Interviewer: What surface of the target does this binder cover?

Designer: A patch of loops and helix segments, rich in acidic side chains, on D-glycero-beta-D-manno-heptose-1,7-bisphosphate 7-phosphatase from Mesorhizobium japonicum. Every structure and outcome here is computed, and none is measured in an assay.

Interviewer: The target sequence is: MADKTGTPHPLTEPGVWIERIGGRVFPPHLPALFLDRDGTINVDTDYPSDPAEIVLRPQMLPAIATANRAGIPVVVVTNQSGIARGYFGWSAFAAVNGRVLELLREEGVFVDMVLACAYHEAGVGPLAIPDHPMRKPNPGMLVEAGKRLALDLQRSLIVGDKLADMQAGKRAGLAQGWLVDGEAAVQPGFAIRPLRDSSELGDLLAAIETLGRDNRS

The starting binder, a nanobody, is: QVQLVESGGALVQPGGSLRLSCAASGFTVSNAFNRWYRQAPGKEREWVAGIGRRSGRTSYEDSVKGRFTISRDDARNTVYLQMNSLKPEDTAVYYCAAIRVERTFSGSSRRYWGQGTQVTVSS

Backbone model:
């Protein structure tokens, strides 16, 4: 599919968007910082489809900046069921996505890859697919990013505002998840850390810095 | 205290029109992201329409586009849903919602709901 300018959308299939951002090249086996979009990078305003209404959450800027400086790939993984549900299309997603990326650049930070999954059981038409492998809590988007960037998922982190983000991270084999406004939980092989205040943000930044130091040493 | 009160639901014939109102108190509607939702029997609550915070830009799910109009009266602190060319599948309880950005560290949004108003489209 193409947007208004005739540029094709980076769809690998009707319900999956995968886009490399910028031109950074990474050696294999790096960890990544995975981020949810709505409710994590920007304020969740229920199916945002108007780029003029995007409001960044400033608390995530230091985490992205730390990963950028550490040479760690930053990967956005977002469920976009509004498309399957008929609330907006890929052209509106493209406009909102472009605005989020623009706002991040204005703040001096950037992400390296965006993956979006539109499939949802409550949808209409061909995107009405229940429990699609690419839709969180399934790990497909994280696994796919890992393949494309040759990532070490076991050392990687995910930040999100929903339990589906944590479960996607766990099922992808990530080390830990950070849950915006959530509670700590420990599961076999996967820790969920809360992200509710500046002290807990400091802990996240330290975790990212540790990943960067381990790569350099 | 934030409160949202819907009104205007009724029984109408197919092809008819209704205007729903959502009177807000405890916040200014132009400082929130305002939404209409609906829930048909046995179904999940679904998003219908939205109007932006300060921009006033509107958006609609595909099945109501061209038939429904969301609007806002700042002087009355009220959000409206004008529903035209009503169909039996529009039968549902309609809810208004307001999404406000909290002034906390997290910067999370908080969603407030009204109690709902019943719309029935039947001949």
């Amino acid at each position: 599919m193409a947007d208004k300018t005739g540029t094709p959308h980076p769809l690998t299939e009707p319900g999956v968007w995968i886009e490399r951002i910028g031109g950074r090249v990474f050696p294999p086996h790096l960890p990544a910082l995975f981020l949810d979009r709505d409710g994590t990078i920007n304020v969740d305003t229920d199916y945002p489809s108007d780029p003029a209404e995007i409001v960044l959450r400033p608390q995530m800027l230091p985490a992205i900046a730390t990963a950028n400086r550490a040479g760690i790939p930053v990967v956005v993984v977002t469920n976009q069921s509004g498309i399957a549900r008929g609330y907006f299309g890929w052209s509106a997603f493209a406009a909102v996505n472009g605005r989020v990326l623009e706002l991040l650049r204005e703040e001096g930070v950037f992400v390296d890859m965006v993956l979006a999954c539109a499939y949802h059981e409550a949808g209409v038409g061909p995107l009405a697919i229940p429990d699609h492998p690419m839709r969180k809590p399934n790990p497909g988007m994280l696994v796919e990013a890992g393949k494309r960037l040759a990532l070490d998922l076991q050392r990687s982190l995910i930040v999100g505002d929903k339990l589906a983000d944590m479960q996607a991270g766990k099922r992808a084999g990530l080390a830990q998840g950070w849950l915006v406004d959530g509670e700590a939980a420990v599961q076999p092989g996967f820790a969920i850390r809360p992200l509710r205040d500046s002290s807990e943000l400091g802990d996240l930044l330290a975790a990212i810095e540790t990943l960067g130091r381990d790569n350099r040493s | 205290q934030v409160q949202l009160v819907e009104s205007g639901g009724a029984l109408v014939q197919p092809g008819g029109s209704l205007r729903l109102s959502c009177a807000a108190s405890g916040f200014t509607v132009s400082n929130a992201f305002n939404r209409w939702y609906r829930q048909a029997p046995g179904k999940e609550r679904e998003w219908v329409a939205g109007i932006g915070r300060r921009s006033g830009r509107t958006s609609y799910e595909d099945s109501v586009k061209g038939r429904f109009t969301i609007s806002r009266d700042d002087a009355r602190n009220t959000v409206y849903l004008q529903m035209n060319s009503l169909k039996p599948e529009d039968t549902a309880v309609y809810y208004c919602a307001a999404i406000r950005v909290e002034r906390t560290f997290s910067g999370s949004s908080r969603r407030y709901w009204g109690q709902g108003t019943q719309v029935t489209v039947s001949s």

How do they meet?

Designer: Numbering sequentially along each chain, without an antibody scheme, the binder's CDR1 loop touches target Thr45 and Glu53, and CDR2 reaches Asp50. CDR3 stretches from target Val43 and Asp46 to Asp181 and Asp197, while the framework meets Asp46, Tyr47 and Tyr87. Each trial is compared with the reference, the best design so far.

Interviewer: Rank S106L against the starting reference: which binds more strongly?

Designer: The reference is predicted to. In CDR3, Ser106 hydrogen-bonds to target Asp181 and, through its backbone, to target Arg57. Leucine keeps the backbone bond and rests against target Gln59 and Arg196, but has no hydroxyl for Asp181. Framework bonds to target Gly86 and Tyr87 also disappear, so the packing may not repay the polar losses.

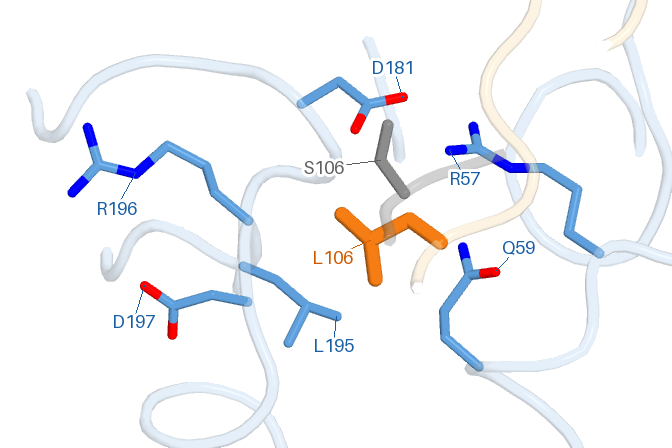
S106L near target Arg57, Gln59 and Asp181, with the old side chain gray, the new one orange and target residues blue. Throughout, dashed lines are the polar contacts of just the one model drawn; some don't hold up in repeat predictions, and the text doesn't count them.

Interviewer: Does the I99W variant bind less well than the reference?

Designer: Yes, less well in the prediction. Either side chain at this CDR3 position lies against target Thr45 and Asp46. With tryptophan, contacts elsewhere go, including the bond from binder Ser106 to target Asp181, suggesting that its bulk shifts the fit.

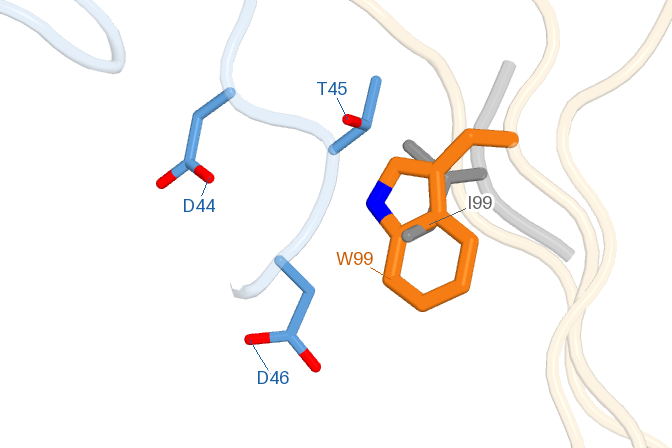
I99W beside target Asp44, Thr45 and Asp46.

Interviewer: Can G52N with F105W out-bind the reference?

Designer: No, it is expected to fall short. In CDR2, Asn52 trades glycine's backbone bond to target Glu53 for packing there and a bond to Asp50. In CDR3, Trp105 bonds to the backbone of target Arg196 and Asp197 but leaves Ser198 and Leu201. Lost framework bonds to target Gly86 and Tyr87 may matter, though neither replacement can be blamed alone.

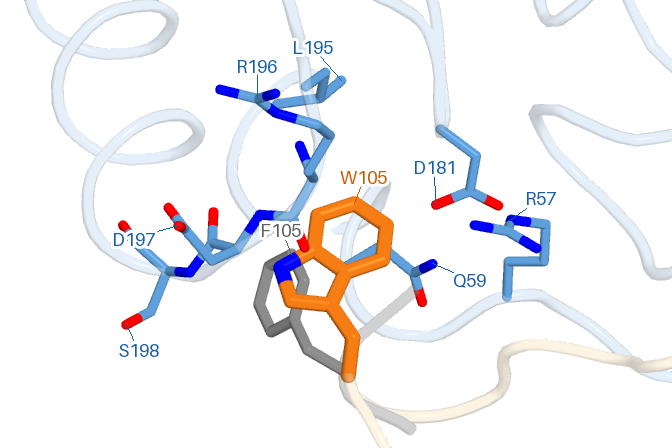
F105W among target Gln59, Leu195, Arg196 and Asp197.

Interviewer: Does R53Y with S106E impair binding?

Designer: Yes, predicted binding is severely impaired. Beforehand, CDR2's Arg53 only grazes target Val55, and binder Ser106 bonds to target Arg57 and Asp181. The variant has no reliable placement, so its contacts cannot explain the drop.

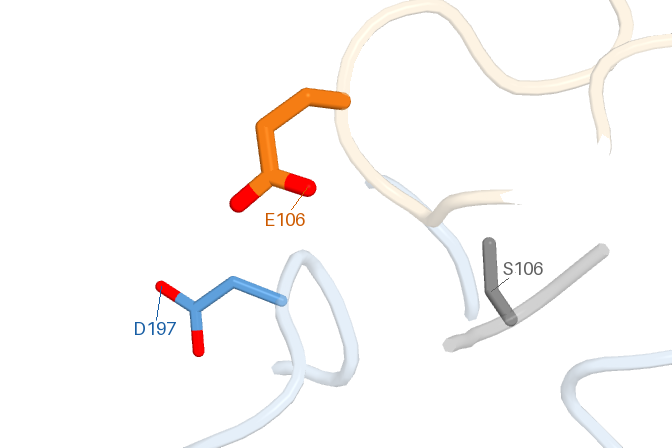
S106E with target Asp197, the old binder overlaid on the new pose.

Interviewer: Is S106D with R111K likely to be harmful?

Designer: No, it is predicted to be beneficial, and both replacements enter the reference. Asp106 keeps the backbone bond to target Arg57, loses the Asp181 bond and settles against Gln59. Lys111, also in CDR3, preserves arginine's salt bridge to target Asp46. Binder Phe105 loses much of its packing, so the contacts offer no clear reason for the gain, and the credit belongs to the pair.

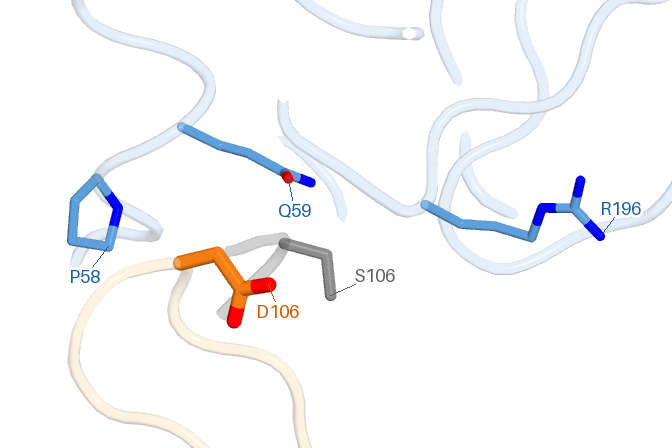
S106D near target Pro58, Gln59 and Arg196, the old binder overlaid on the new pose.

Interviewer: What's the verdict on G52N with D106L?

Designer: Unfavorable, with weaker modelled binding. Binder Gly52 now only brushes target Glu53, whereas asparagine packs there and bonds to Asp50. Leu106 adds nonpolar contact with target Val180 and Leu195. Meanwhile the framework loses contacts with target Tyr47, Gly86 and Tyr87, which may outweigh those additions.

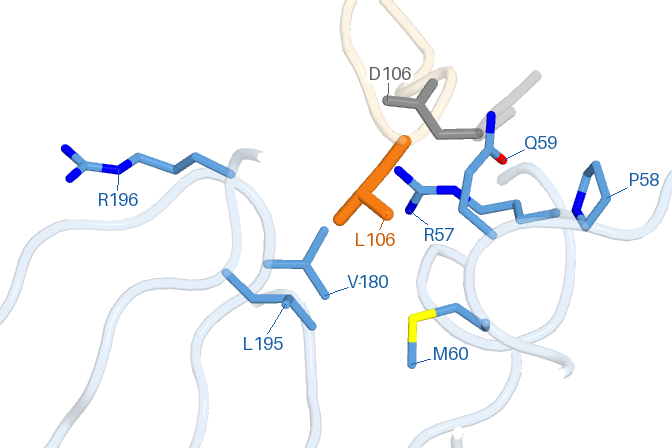
D106L among target Arg57, Gln59, Val180 and Leu195.

Interviewer: How does D106L alone rank against the reference?

Designer: The reference is computed to bind more strongly. Leucine retains the contacts with target Arg57 and Gln59 and adds Leu195, while binder Ile99 loses its packing against target Asp46. Leucine has now trailed both serine and aspartate, which suggests that a small polar residue suits this spot better.

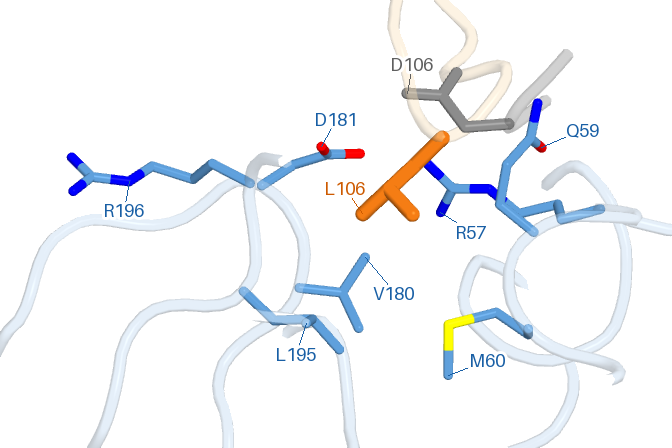
D106L near target Arg57, Gln59, Asp181 and Leu195.

Interviewer: Does G52N alone bind less well?

Designer: Yes, far less well by prediction. Asparagine hydrogen-bonds to target Asp50 and Glu53, where glycine makes hardly any contact. But binder Asp62 loses its backbone bond to target Gly86, and binder Asp106 loses its bond to target Arg57 and sits near the similarly charged Asp181. Making room for a side chain may displace the binder, so new local bonds can mislead.

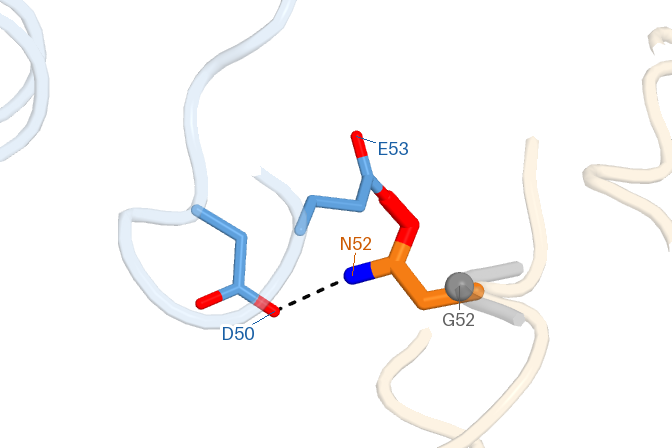
G52N beside target Asp50 and Glu53.

Interviewer: Can V101I with D106L out-bind the reference?

Designer: No, the prediction is a tie, and the reference stays. In CDR3, Ile101 leans on target Val43 just as valine does, while Leu106 adds packing against target Leu195 and Arg196. Since D106L alone is unfavorable, the larger isoleucine seems to compensate.

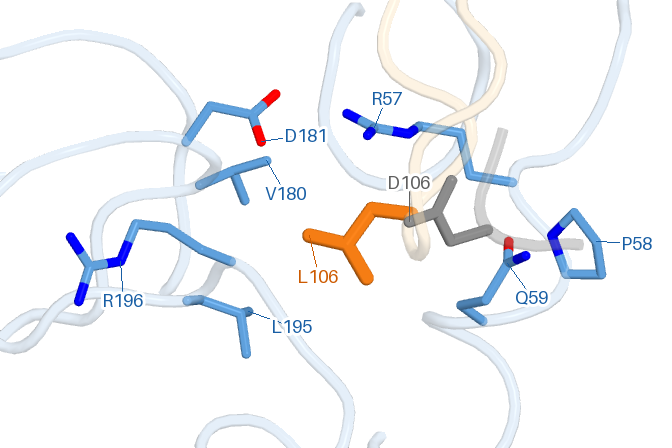
D106L among target Arg57, Gln59, Leu195 and Arg196.

Interviewer: Does K111H impair binding?

Designer: Yes, modelled binding is impaired. Lysine's salt bridge to target Asp46 becomes a hydrogen bond and packing, and binder Asp106 slips off target Gln59. Histidine is shorter and mostly uncharged, so this acid probably prefers the positive charge that lysine or arginine supplies.

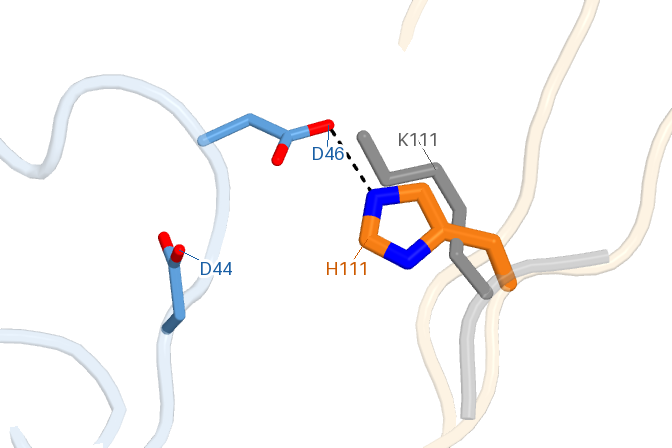
K111H beside target Asp44 and Asp46.

Interviewer: Is G107F likely to be harmful?

Designer: Yes, the prediction points to harm. In CDR3, Gly107 makes a backbone bond to target Arg57. Phenylalanine gives that up to lie against target Val55 and Pro58, and framework contacts with Tyr47 and Gly86 vanish. The loop may need glycine's small size or flexibility to approach closely.

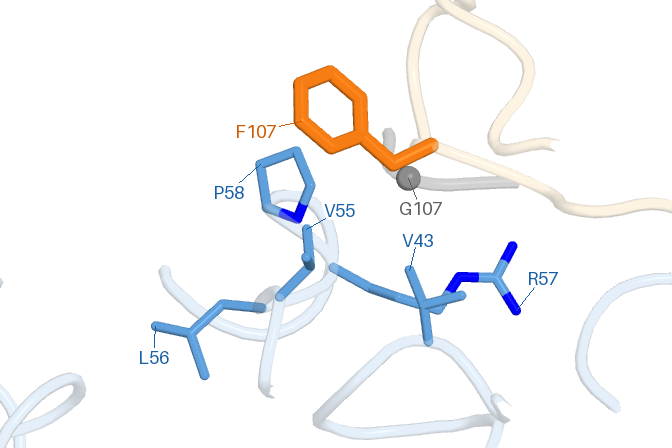
G107F near target Val55, Arg57 and Pro58.

Interviewer: What's the verdict on R54Y?

Designer: Indifferent, with no real change in predicted binding, so Arg54 stays. Neither side chain at this CDR2 position holds a lasting contact with the target, which probably explains the tolerance.

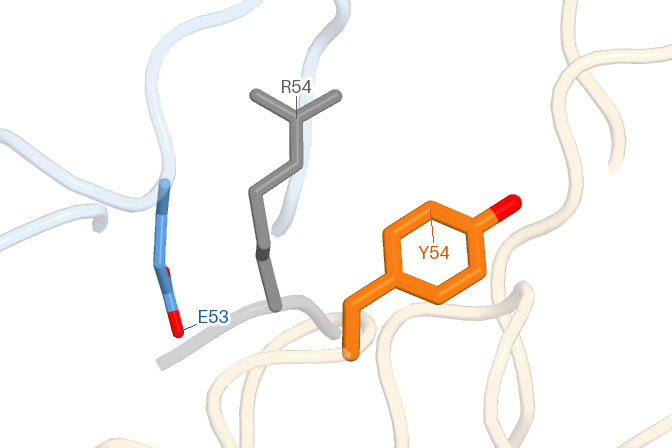
R54Y with target Glu53.

Interviewer: Rank R57S with F105W against the reference: which is stronger?

Designer: The variant appears slightly stronger in the prediction and becomes the reference. The binder's own Arg57, in CDR2, packs and forms a salt bridge with target Asp50, and serine substitutes a hydrogen bond. Binder residue 105 only skims target Pro58 and Gln59 with either ring. Binder Arg35 gains packing against target Thr45, which might help, but the gain cannot be assigned to either replacement.

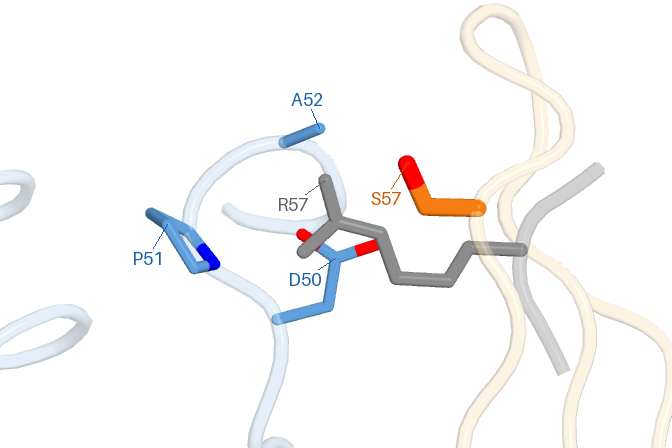
R57S beside target Asp50, Pro51 and Ala52.

Interviewer: Does the R35T variant bind less well?

Designer: Yes, it is predicted to bind far less well. In CDR1, Arg35 packs against target Thr45, hydrogen-bonds to its backbone and side chain, and forms a salt bridge with Glu53. With threonine, the binder's position becomes uncertain. Threonine lacks both the reach and the charge, so an anchor is probably lost.

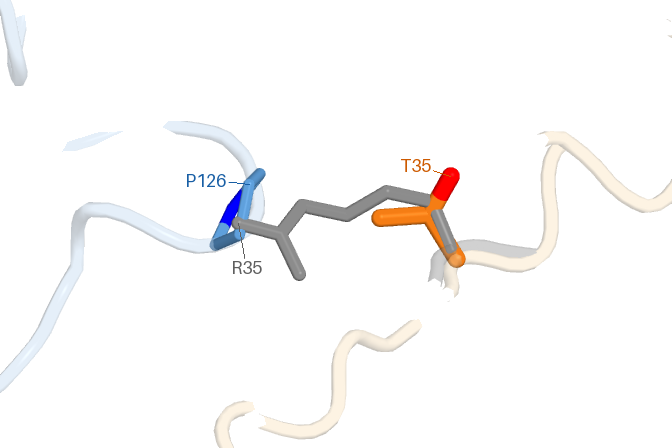
R35T with target Pro126, the old binder overlaid on the new pose.

Interviewer: Can V101I alone out-bind the reference?

Designer: Yes, by a slight computed margin, and it is carried forward. Both side chains touch target Val43. Isoleucine's extra carbon may fill that nonpolar contact a little better, consistent with its apparent compensation for D106L.

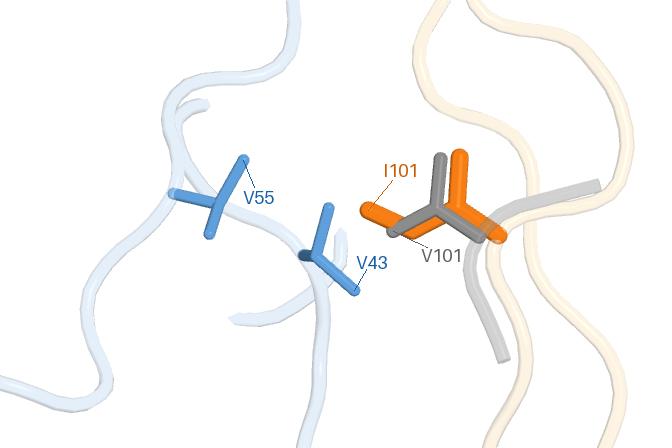
V101I near target Val43 and Val55.

Interviewer: Does R53P with G107W impair binding?

Designer: Yes, expected binding falls sharply. In the reference, Arg53 lightly touches target Val55, and Gly107 has only glancing contact with target Val43, Arg57 and Pro58. The variant yields no trustworthy arrangement. Proline restricts the backbone and tryptophan demands room, so either could distort its loop, but the cause is unresolved.

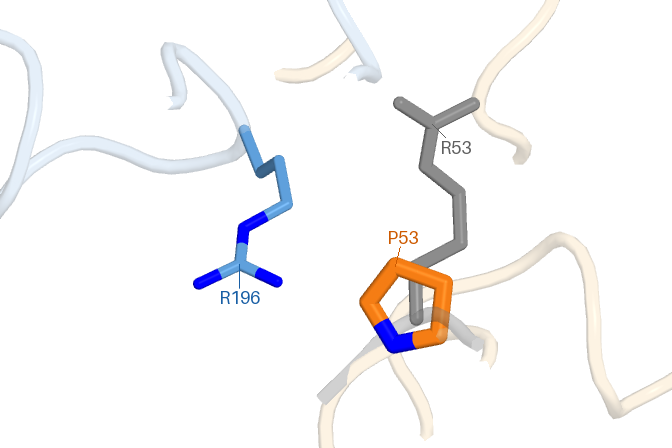
R53P with target Arg196, the old binder overlaid on the new pose.

Interviewer: Which design is best overall?

Designer: The one carrying R57S, V101I, F105W, S106D and R111K. It is predicted to bind far better than the start, with moderate confidence in its modelled interface. Its sequence is: QVQLVESGGALVQPGGSLRLSCAASGFTVSNAFNRWYRQAPGKEREWVAGIGRRSGSTSYEDSVKGRFTISRDDARNTVYLQMNSLKPEDTAVYYCAAIRIERTWDGSSRKYWGQGTQVTVSS

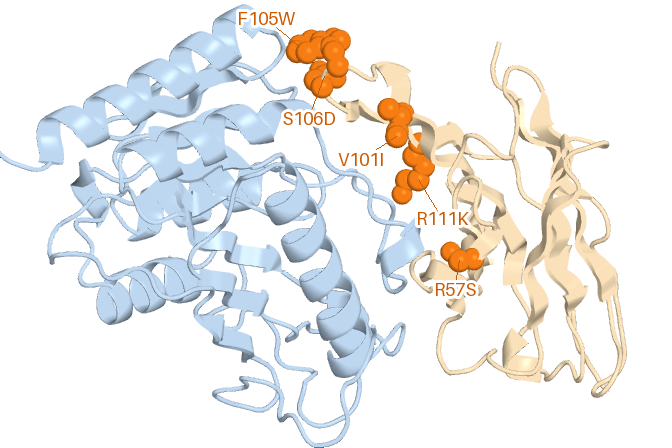
The final complex, with the target pale blue, the binder pale orange and side chains that differ from the start as orange spheres.

Interviewer: What does this target want from a binder?

Designer: The predictions favor long, positive side chains at particular sites: binder Arg35 at target Thr45, and a cation at binder position 111 facing target Asp46. In the final model, binder Arg103 also pairs with target Asp181. Charge does not seem necessary everywhere, since binder Ser57 serves at target Asp50.

They favor moderately sized nonpolar residues in CDR3, with Ile99 over target Thr45 and Asp46 and Ile101 against Val43. Binder position 106 appears to suit a small polar residue whose backbone bonds to target Arg57, and aspartate is accommodated despite nearby Asp181.

Other supports are modelled but never replaced: binder Phe33 on target Thr45 and Glu53, binder Tyr37 on target Asp46, and binder Trp47, Glu61 and Asp62 around target Tyr47, Gly86 and Tyr87.

The predictions favor keeping the binder's Gly52 and Gly107, and avoiding threonine at 35, tryptophan at 99, leucine at 106 and histidine at 111. On this surface, a replacement that adds local contacts often costs others farther away, so the whole interface needs checking.